# Designing a minibinder against an SCP2 sterol-binding domain

A threonine at the start of a short helix offers this site both a methyl group to pack against and a hydroxyl for hydrogen bonding. The target is an SCP2 sterol-binding domain-containing protein from Actinomycetota, and the binder is a helical miniprotein of 65 residues. All structures and binding outcomes here came from computation, and none was measured.

Target sequence: MSYLKNEEEVDTYIAEIFRRSMEHPAVGPKLKKAALKMRVDYTDPDTVMMVDMGSSQVLVGEAADEYPWDVALAMTADDGHKFWLGKLNFTVAMTKGKIRTKGPVTELLKLLPLAKPLFAQYEEILREDGRDDLLNVTR

Starting binder: SAYEEVLEKLAEILMVAKETGDEEFIEIAIKLFDSFVYGDPDNKPTEEEVEKALKLKKEYKERNS

The predicted pose of the binder on its target:
């Protein structure tokens, strides 16, 4: 069973932490300077997220699928969720093929340190929406 | 900055390691990157591991230049 049930939940939680990251005073300016167009193809549920760091846009669904990108990732939505809970090591997942990549991944890896201060904020997003059920990812 | 330069080099080592498929090189490259990014003292690479990773990166680049 997937943790997130549909595209709406991916948008409400995973896409939301990216929206908040762009407004974060320590993180947002660094993302805007990098100006990457990051595409993520999720499975289970099947949807696409697009993070345009240069224009501070986050899109989910059809609009994201048609959007130009610089770097692309593919993963299960469960792995995306675990990452933002701080429960998935991105470098291990990428090297083992759980997260597949296209394009200049080194540019994305240089931004990875910015994710750690956001893990607690992702938990807060879940708790604020009454979704404490999504915090337990022992699988 | 010096921080950004090191981070870029560690990311390059990680991508080279992934491309080789060498499990030992991959493990060292992950240790290097993650210890620098997350500051995990329990998973810090040894000097021998660092030297090995740099040697393997150099050999790979020479074979593929």
């Amino acid at each position: 069973m997937s943790y997130l049930k549909n595209e709406e939940e991916v948008d409400t939680y995973i896409a939301e932490i990216f929206r908040r990251s762009m407004e974060h005073p320590a993180v947002g300016p660094k993302l805007k300077k990098a100006a990457l167009k990051m595409r993520v193809d999720y499975t289970d549920p099947d949807t696409v997220m697009m993070v345009d760091m240069g224009s501070s846009q986050v899109l989910v669904g059809e609009a994201a699928d048609e959007y130009p990108w610089d770097v692309a990732l593919a993963m299960t939505a469960d792995d995306g969720h675990k990452f933002w809970l701080g429960k998935l090591n991105f470098t291990v997942a990428m090297t083992k093929g759980k997260i597949r990549t296209k394009g200049p991944v080194t540019e994305l890896l240089k931004l990875l340190p910015l994710a750690k201060p956001l893990f607690a904020q992702y938990e807060e997003i879940l708790r604020e929406d009454g979704r404490d059920d999504l915090l337990n990812v022992t699988r | 900055s010096a921080y950004e330069e090191v981070l870029e080099k560690l990311a390059e080592i990680l991508m080279v390691a992934k491309e080789t498929g060498d499990e030992e090189f991959i493990e060292i490259a992950i240790k290097l990157f993650d210890s620098f990014v997350y500051g995990d003292p329990d998973n810090k690479p040894t000097e021998e591991e660092v030297e090995k990773a740099l040697k393997l990166k150099k050999e790979y680049k020479e074979r593929n230049s």

The threonine is the target's T91. Binder helices 1 and 2 lay across it, its neighbors N89, V92, M94 and T95, and a helical stretch from V105 to K116. Each design was built on the current lead, initially the starting binder, and compared with it. Substitutions always refer to the binder.

## 1. L14I/I30M

L14, on helix 1, packed against the target's T91, M94 and L109, while I30, on helix 2, touched V92 and T95. Predicted affinity decreased, and no reliable binding pose emerged. Both replacements were hydrophobic, so shape may matter here as well as polarity.

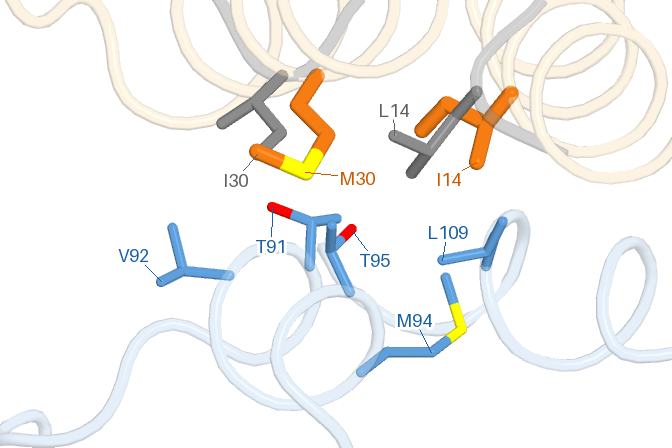
L14I and I30M near T91, V92, M94, T95 and L109, with old side chains gray, new ones orange and target residues blue. Throughout, dashed lines are the polar contacts of just the one model drawn; the text follows the consensus of the predictions, so the two can differ.

## 2. E8A/F33Y

E8, on helix 1, rested against the target's K110, and F33, on helix 2, against T91, L109 and L112. Predicted affinity increased, making this the current lead. A8 still touched K110. Y33 kept the ring's packing and added a hydrogen bond to the L109 backbone, a plausible source of the gain, although E8A may have contributed.

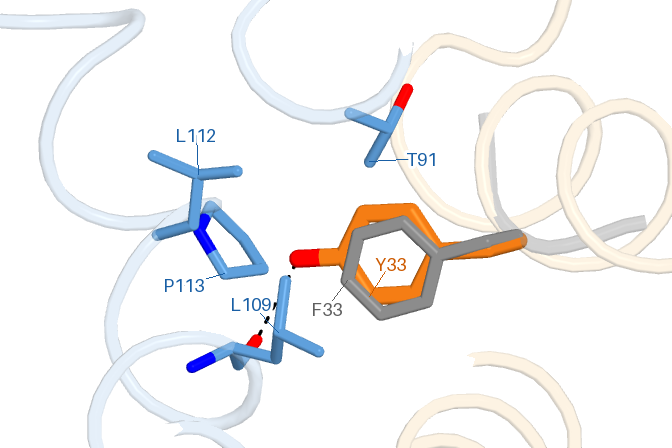
F33Y with target T91, L109, L112 and P113.

## 3. L7M/L14Y

On helix 1, L7 met the target's K110 and P113, and L14 met T91, M94 and L109. Predicted affinity decreased sharply. Y14 hydrogen-bonded to T91 and T95 but lost L109, while M7 lost K110 and binder I30 lost T95. The new polar bonds apparently could not repay the disrupted packing.

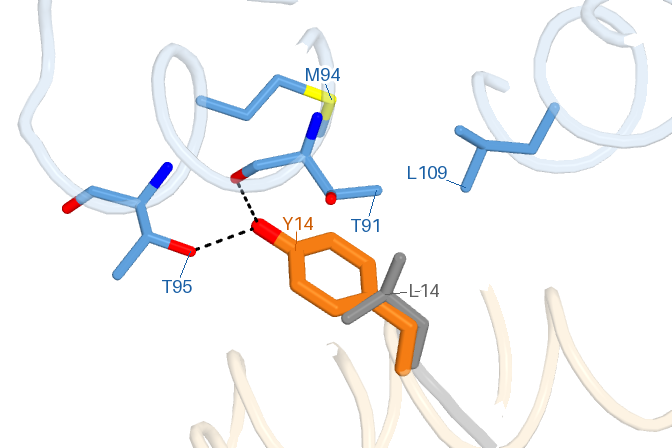
L14Y with target T91, M94, T95 and L109.

## 4. L7D/K18V

L7 covered the target's K110 and P113, and K18, further along helix 1, touched M94. A large decrease in predicted affinity followed, with no dependable pose. Aspartate may have put a charge where nonpolar packing was needed, or valine may have been too short to replace lysine.

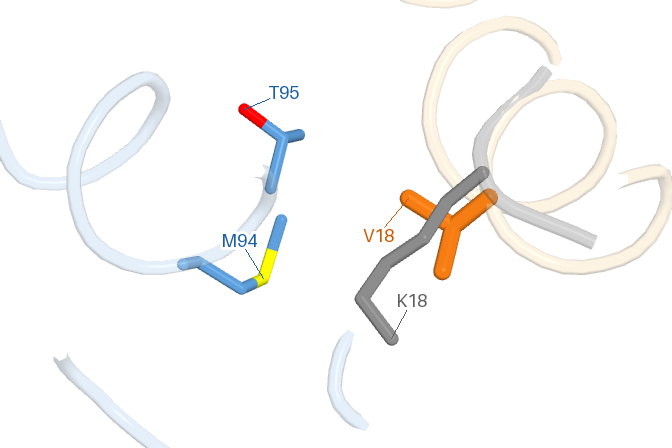
K18V near target M94 and T95, laid onto the earlier design's pose.

## 5. Y33F/S35N

Y33 was hydrogen-bonded to the target's L109 backbone, whereas S35, also on helix 2, had no steady contact. Predicted affinity decreased. F33 kept the packing but lost the bond, and N35 stayed off the interface. This pointed to the tyrosine hydroxyl, without excluding an effect of S35N.

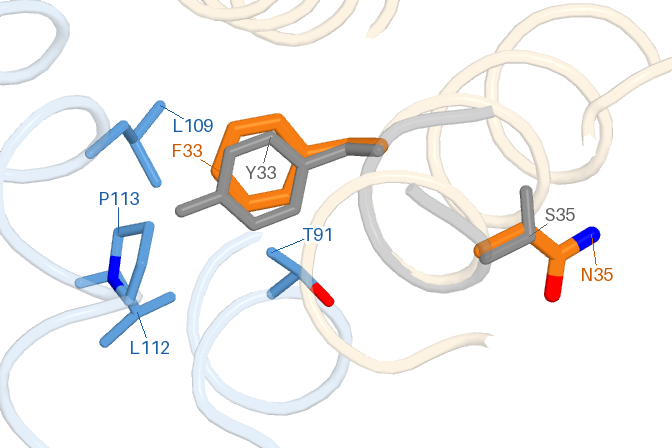
Y33F and S35N, with target T91, L109, L112 and P113.

## 6. E23D/D34L

On helix 2, E23 had no regular target partner, while D34 hydrogen-bonded to the target's N89 and T91. Predicted affinity decreased steeply, and the binder could not be placed with confidence. Leucine's side chain cannot form those bonds, making D34L the likelier cause.

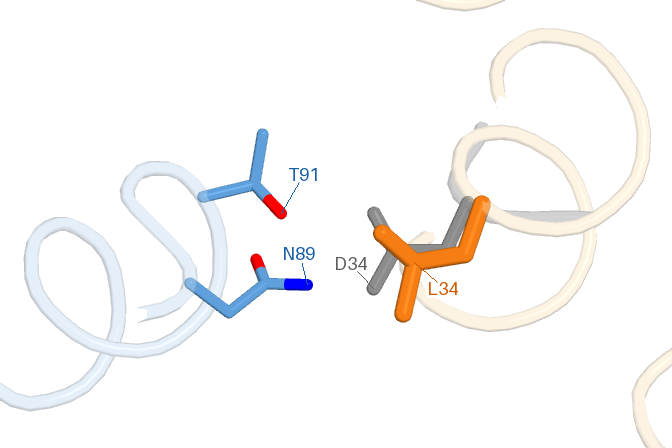
D34L beside target N89 and T91.

## 7. Y3S/A8K

Near the start of helix 1, Y3 grazed the target's P113 and A8 touched K110. The pair brought a large decrease in predicted affinity. S3 made no lasting contact, and K8 still lay against K110. Repulsion between the lysines, or loss of the aromatic ring, could have been responsible.

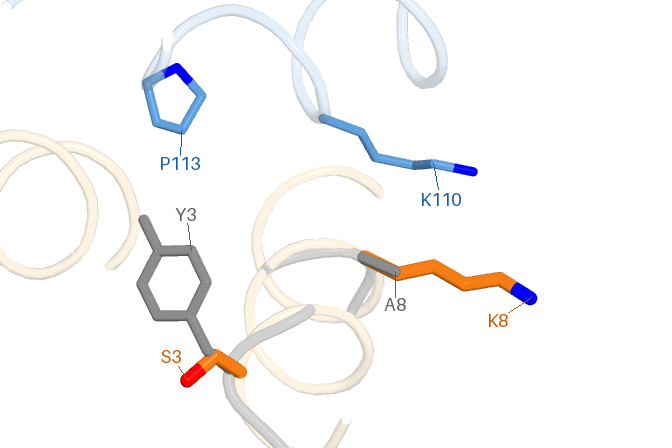
Y3S and A8K near target K110 and P113.

## 8. L7N/Y33R

L7 packed against the target's K110 and P113, and Y33 against T91, L109 and L112. Predicted affinity decreased greatly, leaving no trustworthy pose. Both substitutions brought strongly polar groups to largely nonpolar contacts, where shedding water was probably costly.

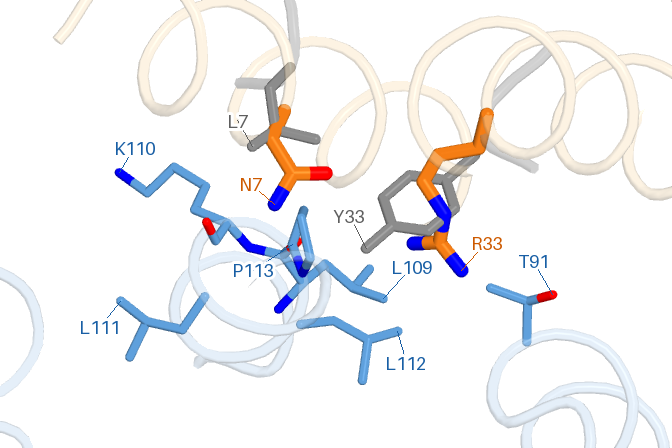
L7N and Y33R near target T91, L109, K110, L112 and P113, laid onto the earlier design's pose.

## 9. L10Y/Y38W

L10, on helix 1, had no steady target contact, and Y38, on helix 2, only brushed the target's L112 and K116. Predicted affinity increased, and this design became the current lead. W38 packed against L112, K116 and F119, and binder D34 gained packing on T91. Since Y10 remained off the interface, the larger indole ring was the likelier contributor.

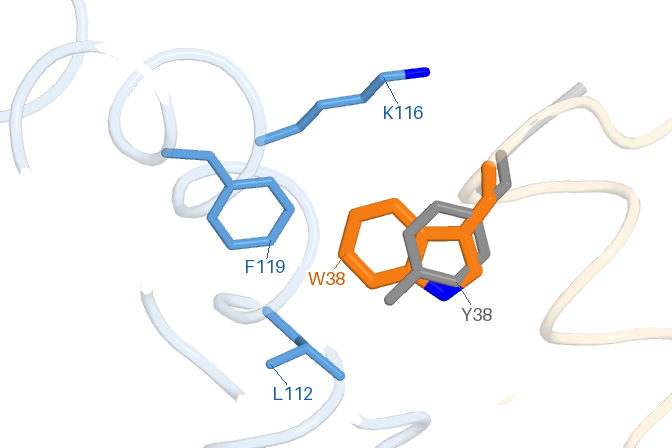
Y38W with target L112, K116 and F119.

## 10. E12L/V37W

E12, on helix 1, skimmed the target's T106, while V37, on helix 2, sat against P113. Predicted affinity decreased substantially. L12 hardly touched T106. W37 reached L112 as well as P113, but binder W38 lost L112 and D34 lost its packing on T91, suggesting that the added ring crowded its neighbors.

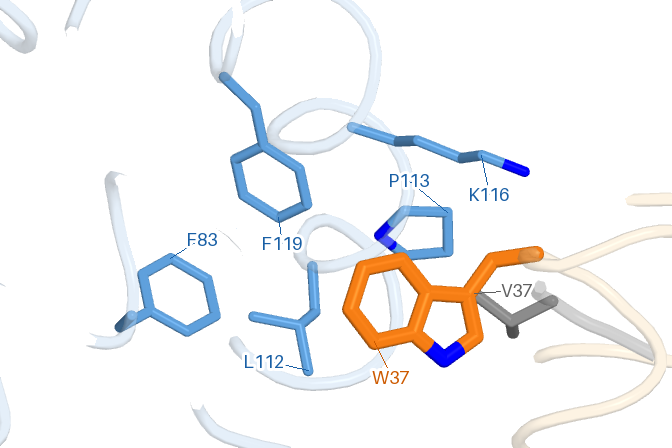
V37W with target F83, L112, P113, K116 and F119.

## 11. I30Q/Y33F

I30 now touched the target's T91, V92 and T95, and Y33 bonded to the L109 backbone. The decrease in predicted affinity was large, and no convincing pose remained. Design 5 had lost the same hydroxyl at less cost, so polar glutamine at a hydrophobic contact probably added to the damage.

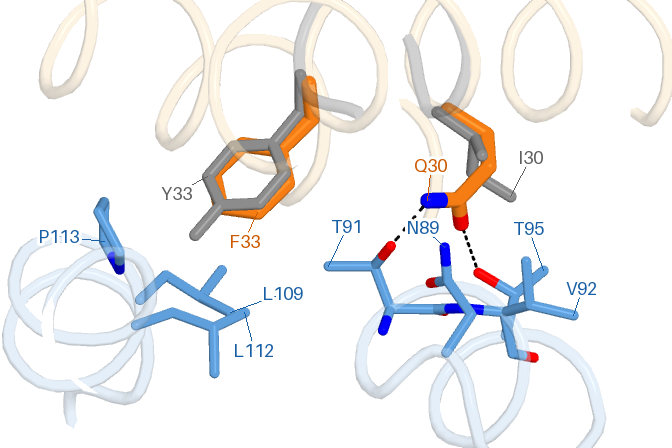
I30Q and Y33F near target T91, V92, T95, L109 and L112.

## 12. E27K/K57Y

Neither E27, on helix 2, nor K57, on helix 3, contacted the target consistently. Predicted affinity increased, and both substitutions were carried into the current lead. K27 and Y57 also stayed off the interface, so the contacts did not explain the gain.

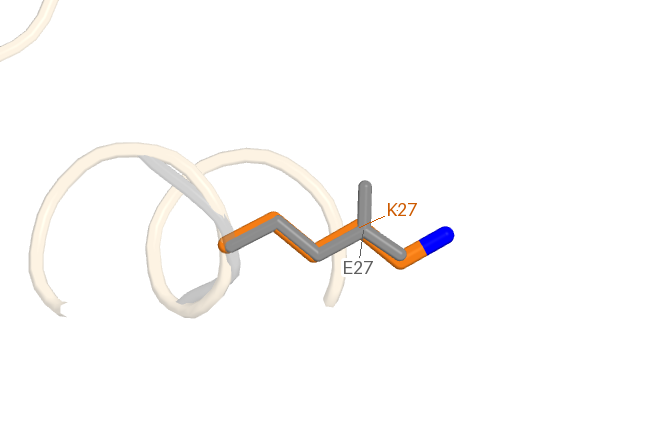
E27K, with no target residue close enough to draw.

## 13. A11L/Y33W

A11, on helix 1, and Y33 both packed against the target's L109. Predicted affinity decreased markedly. L11 reached T106 and K110 too, and W33 hydrogen-bonded to T91 but gave up L112 and the L109 backbone bond. Binder W38 gained a backbone hydrogen bond with K116, yet L14 and M15 lost M94, and A8 lost K110. The added bulk may have unseated helix 1.

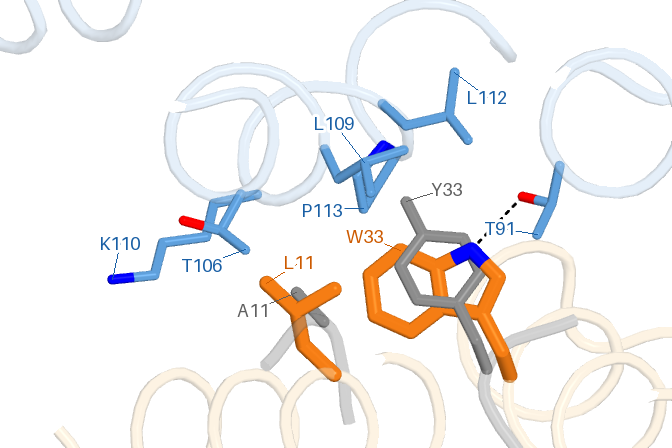
A11L and Y33W with target T91, T106, L109, K110 and L112.

## 14. K18R/Y33F

K18 lay along the target's M94 and T95, and Y33 held its bond to L109. This pairing decreased predicted affinity. R18 gained a hydrogen bond to T101 but left M94, and binder I30 lost T91. F33 again packed without bonding, consistent with a useful role for the hydroxyl.

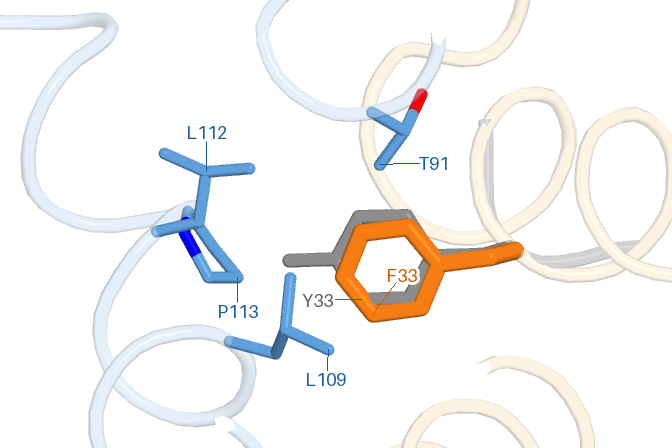
Y33F with target T91, L109, L112 and P113.

## 15. Y33W/D34Y

Y33 and D34 supplied helix 2's hydrogen bonds to the target's L109, N89 and T91. Predicted affinity decreased heavily, and the model found no credible pose. Larger rings at these adjacent positions probably could not preserve the bonding geometry.

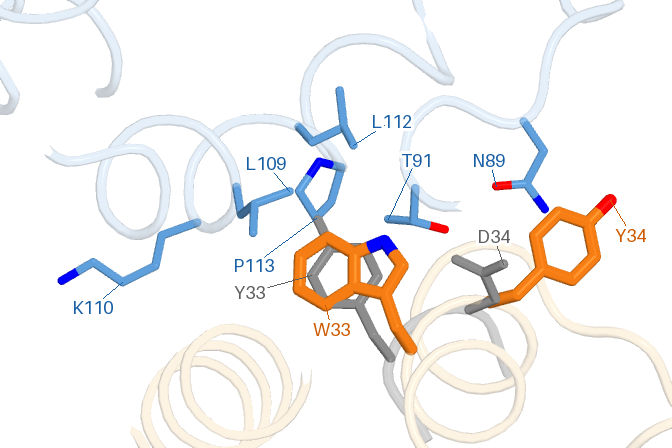
Y33W and D34Y near target N89, T91, L109 and L112.

## 16. A8F/E12V

A8 touched the target's K110, and E12 only glanced off T106. The result was a decrease in predicted affinity. F8 and V12 kept much the same contacts, and binder A11 gained T106, leaving no clear structural explanation.

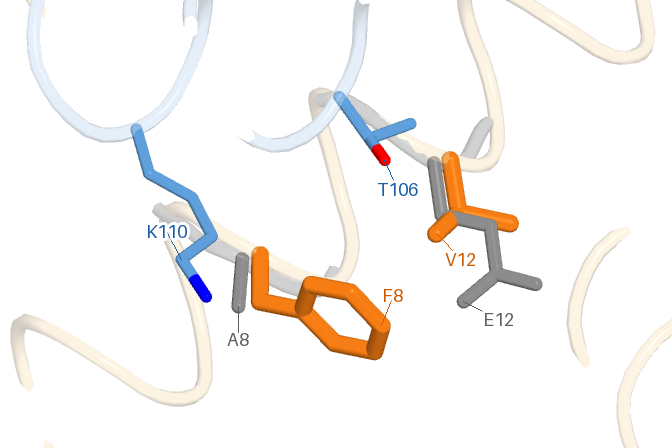
A8F and E12V with target T106 and K110.

## 17. A11W/Y33M

A11 sat against the target's L109, which Y33 shared along with T91 and L112. Predicted affinity decreased by a wide margin. The binder shifted, with W11 spreading over M94, V105, T106 and L109, and M33 losing L112 and the backbone bond. Binder E4 gained a salt bridge to K110, but L7 left P113 and L14 left T91. As in design 13, bulk at position 11 may have displaced the helix.

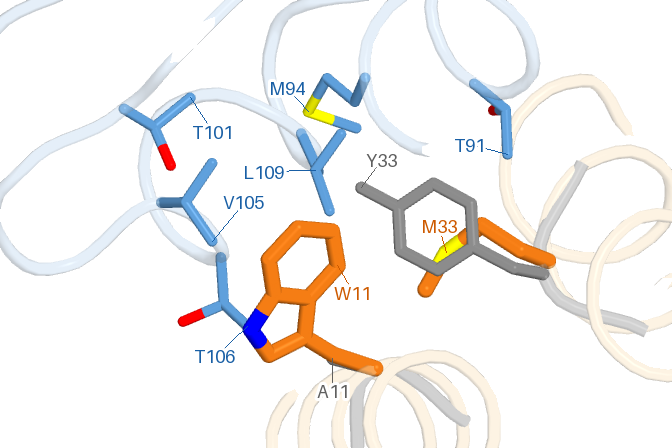
A11W and Y33M near target T91, M94, V105, T106 and L109, with the old binder laid onto the new pose.

## 18. I26R/I30L

On helix 2, I26 and I30 both covered the target's T95, with I30 also touching T91 and V92. Predicted affinity showed a large decrease. R26 hydrogen-bonded to the T95 backbone, but neither new residue packed against T95, and binder D34 lost its packing on T91. The isoleucines' branched shapes probably suited this surface better.

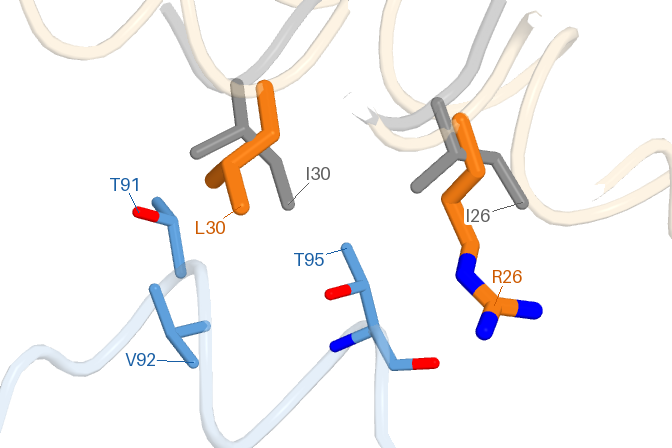
I26R and I30L with target T91, V92 and T95.

## 19. Y33E/D34T

Y33 bridged the target's T91, L109 and L112, while D34 bonded to N89 and T91. Predicted affinity decreased strongly. E33 abandoned the leucines to hydrogen-bond with F90 and T91, and T34 scarcely reached N89. Contacts rearranged elsewhere, with binder L7 and A8 losing K110 and I30 losing T95. The new bonds apparently could not replace the ring and the aspartate.

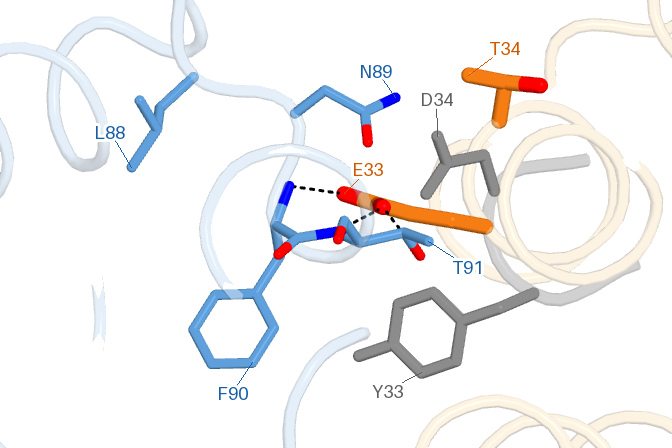
Y33E and D34T near target L88, N89, F90 and T91, with the old binder laid onto the new pose.

## What this target wants from a binder

Design 12 was the best overall, carrying E8A/L10Y/E27K/F33Y/Y38W/K57Y. Its predicted affinity was far higher than the starting binder's, and its interface was modelled with confidence.

Final binder: SAYEEVLAKYAEILMVAKETGDEEFIKIAIKLYDSFVWGDPDNKPTEEEVEKALKLYKEYKERNS

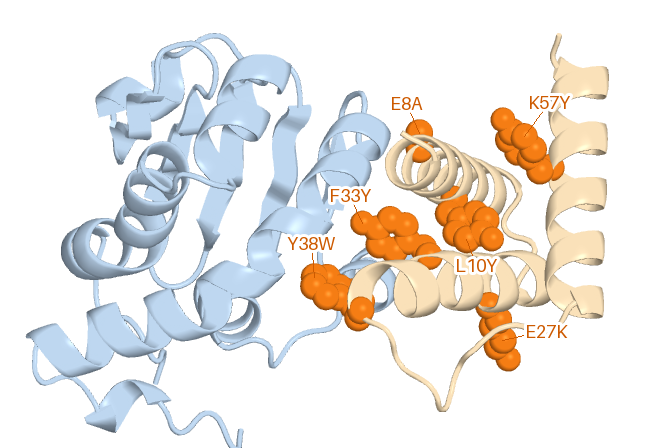
The final complex, with the target pale blue, the binder pale orange and side chains that differ from the start as orange spheres.

Substitutions came in pairs, so individual preferences remain inferences. On helix 1, the predictions favor hydrophobic L7 against the target's K110 and P113, L14 and M15 over M94 and L109, small alanines at 8 and 11, and K18 along M94 and T95. On helix 2, they favor I26 and I30 over T95, a compact V37 against P113, and W38 reaching L112, K116 and F119. Polar anchoring comes from Y33, whose ring packs while its hydroxyl bonds to the L109 backbone, and from D34, which bonds to N89 and T91.

The predictions disfavor extra bulk at binder positions 11, 14 and 37, polar replacements for L7, I26 or I30, and replacing Y33 or D34. New hydrogen bonds that came at the expense of existing packing repeatedly accompanied lower predicted affinity.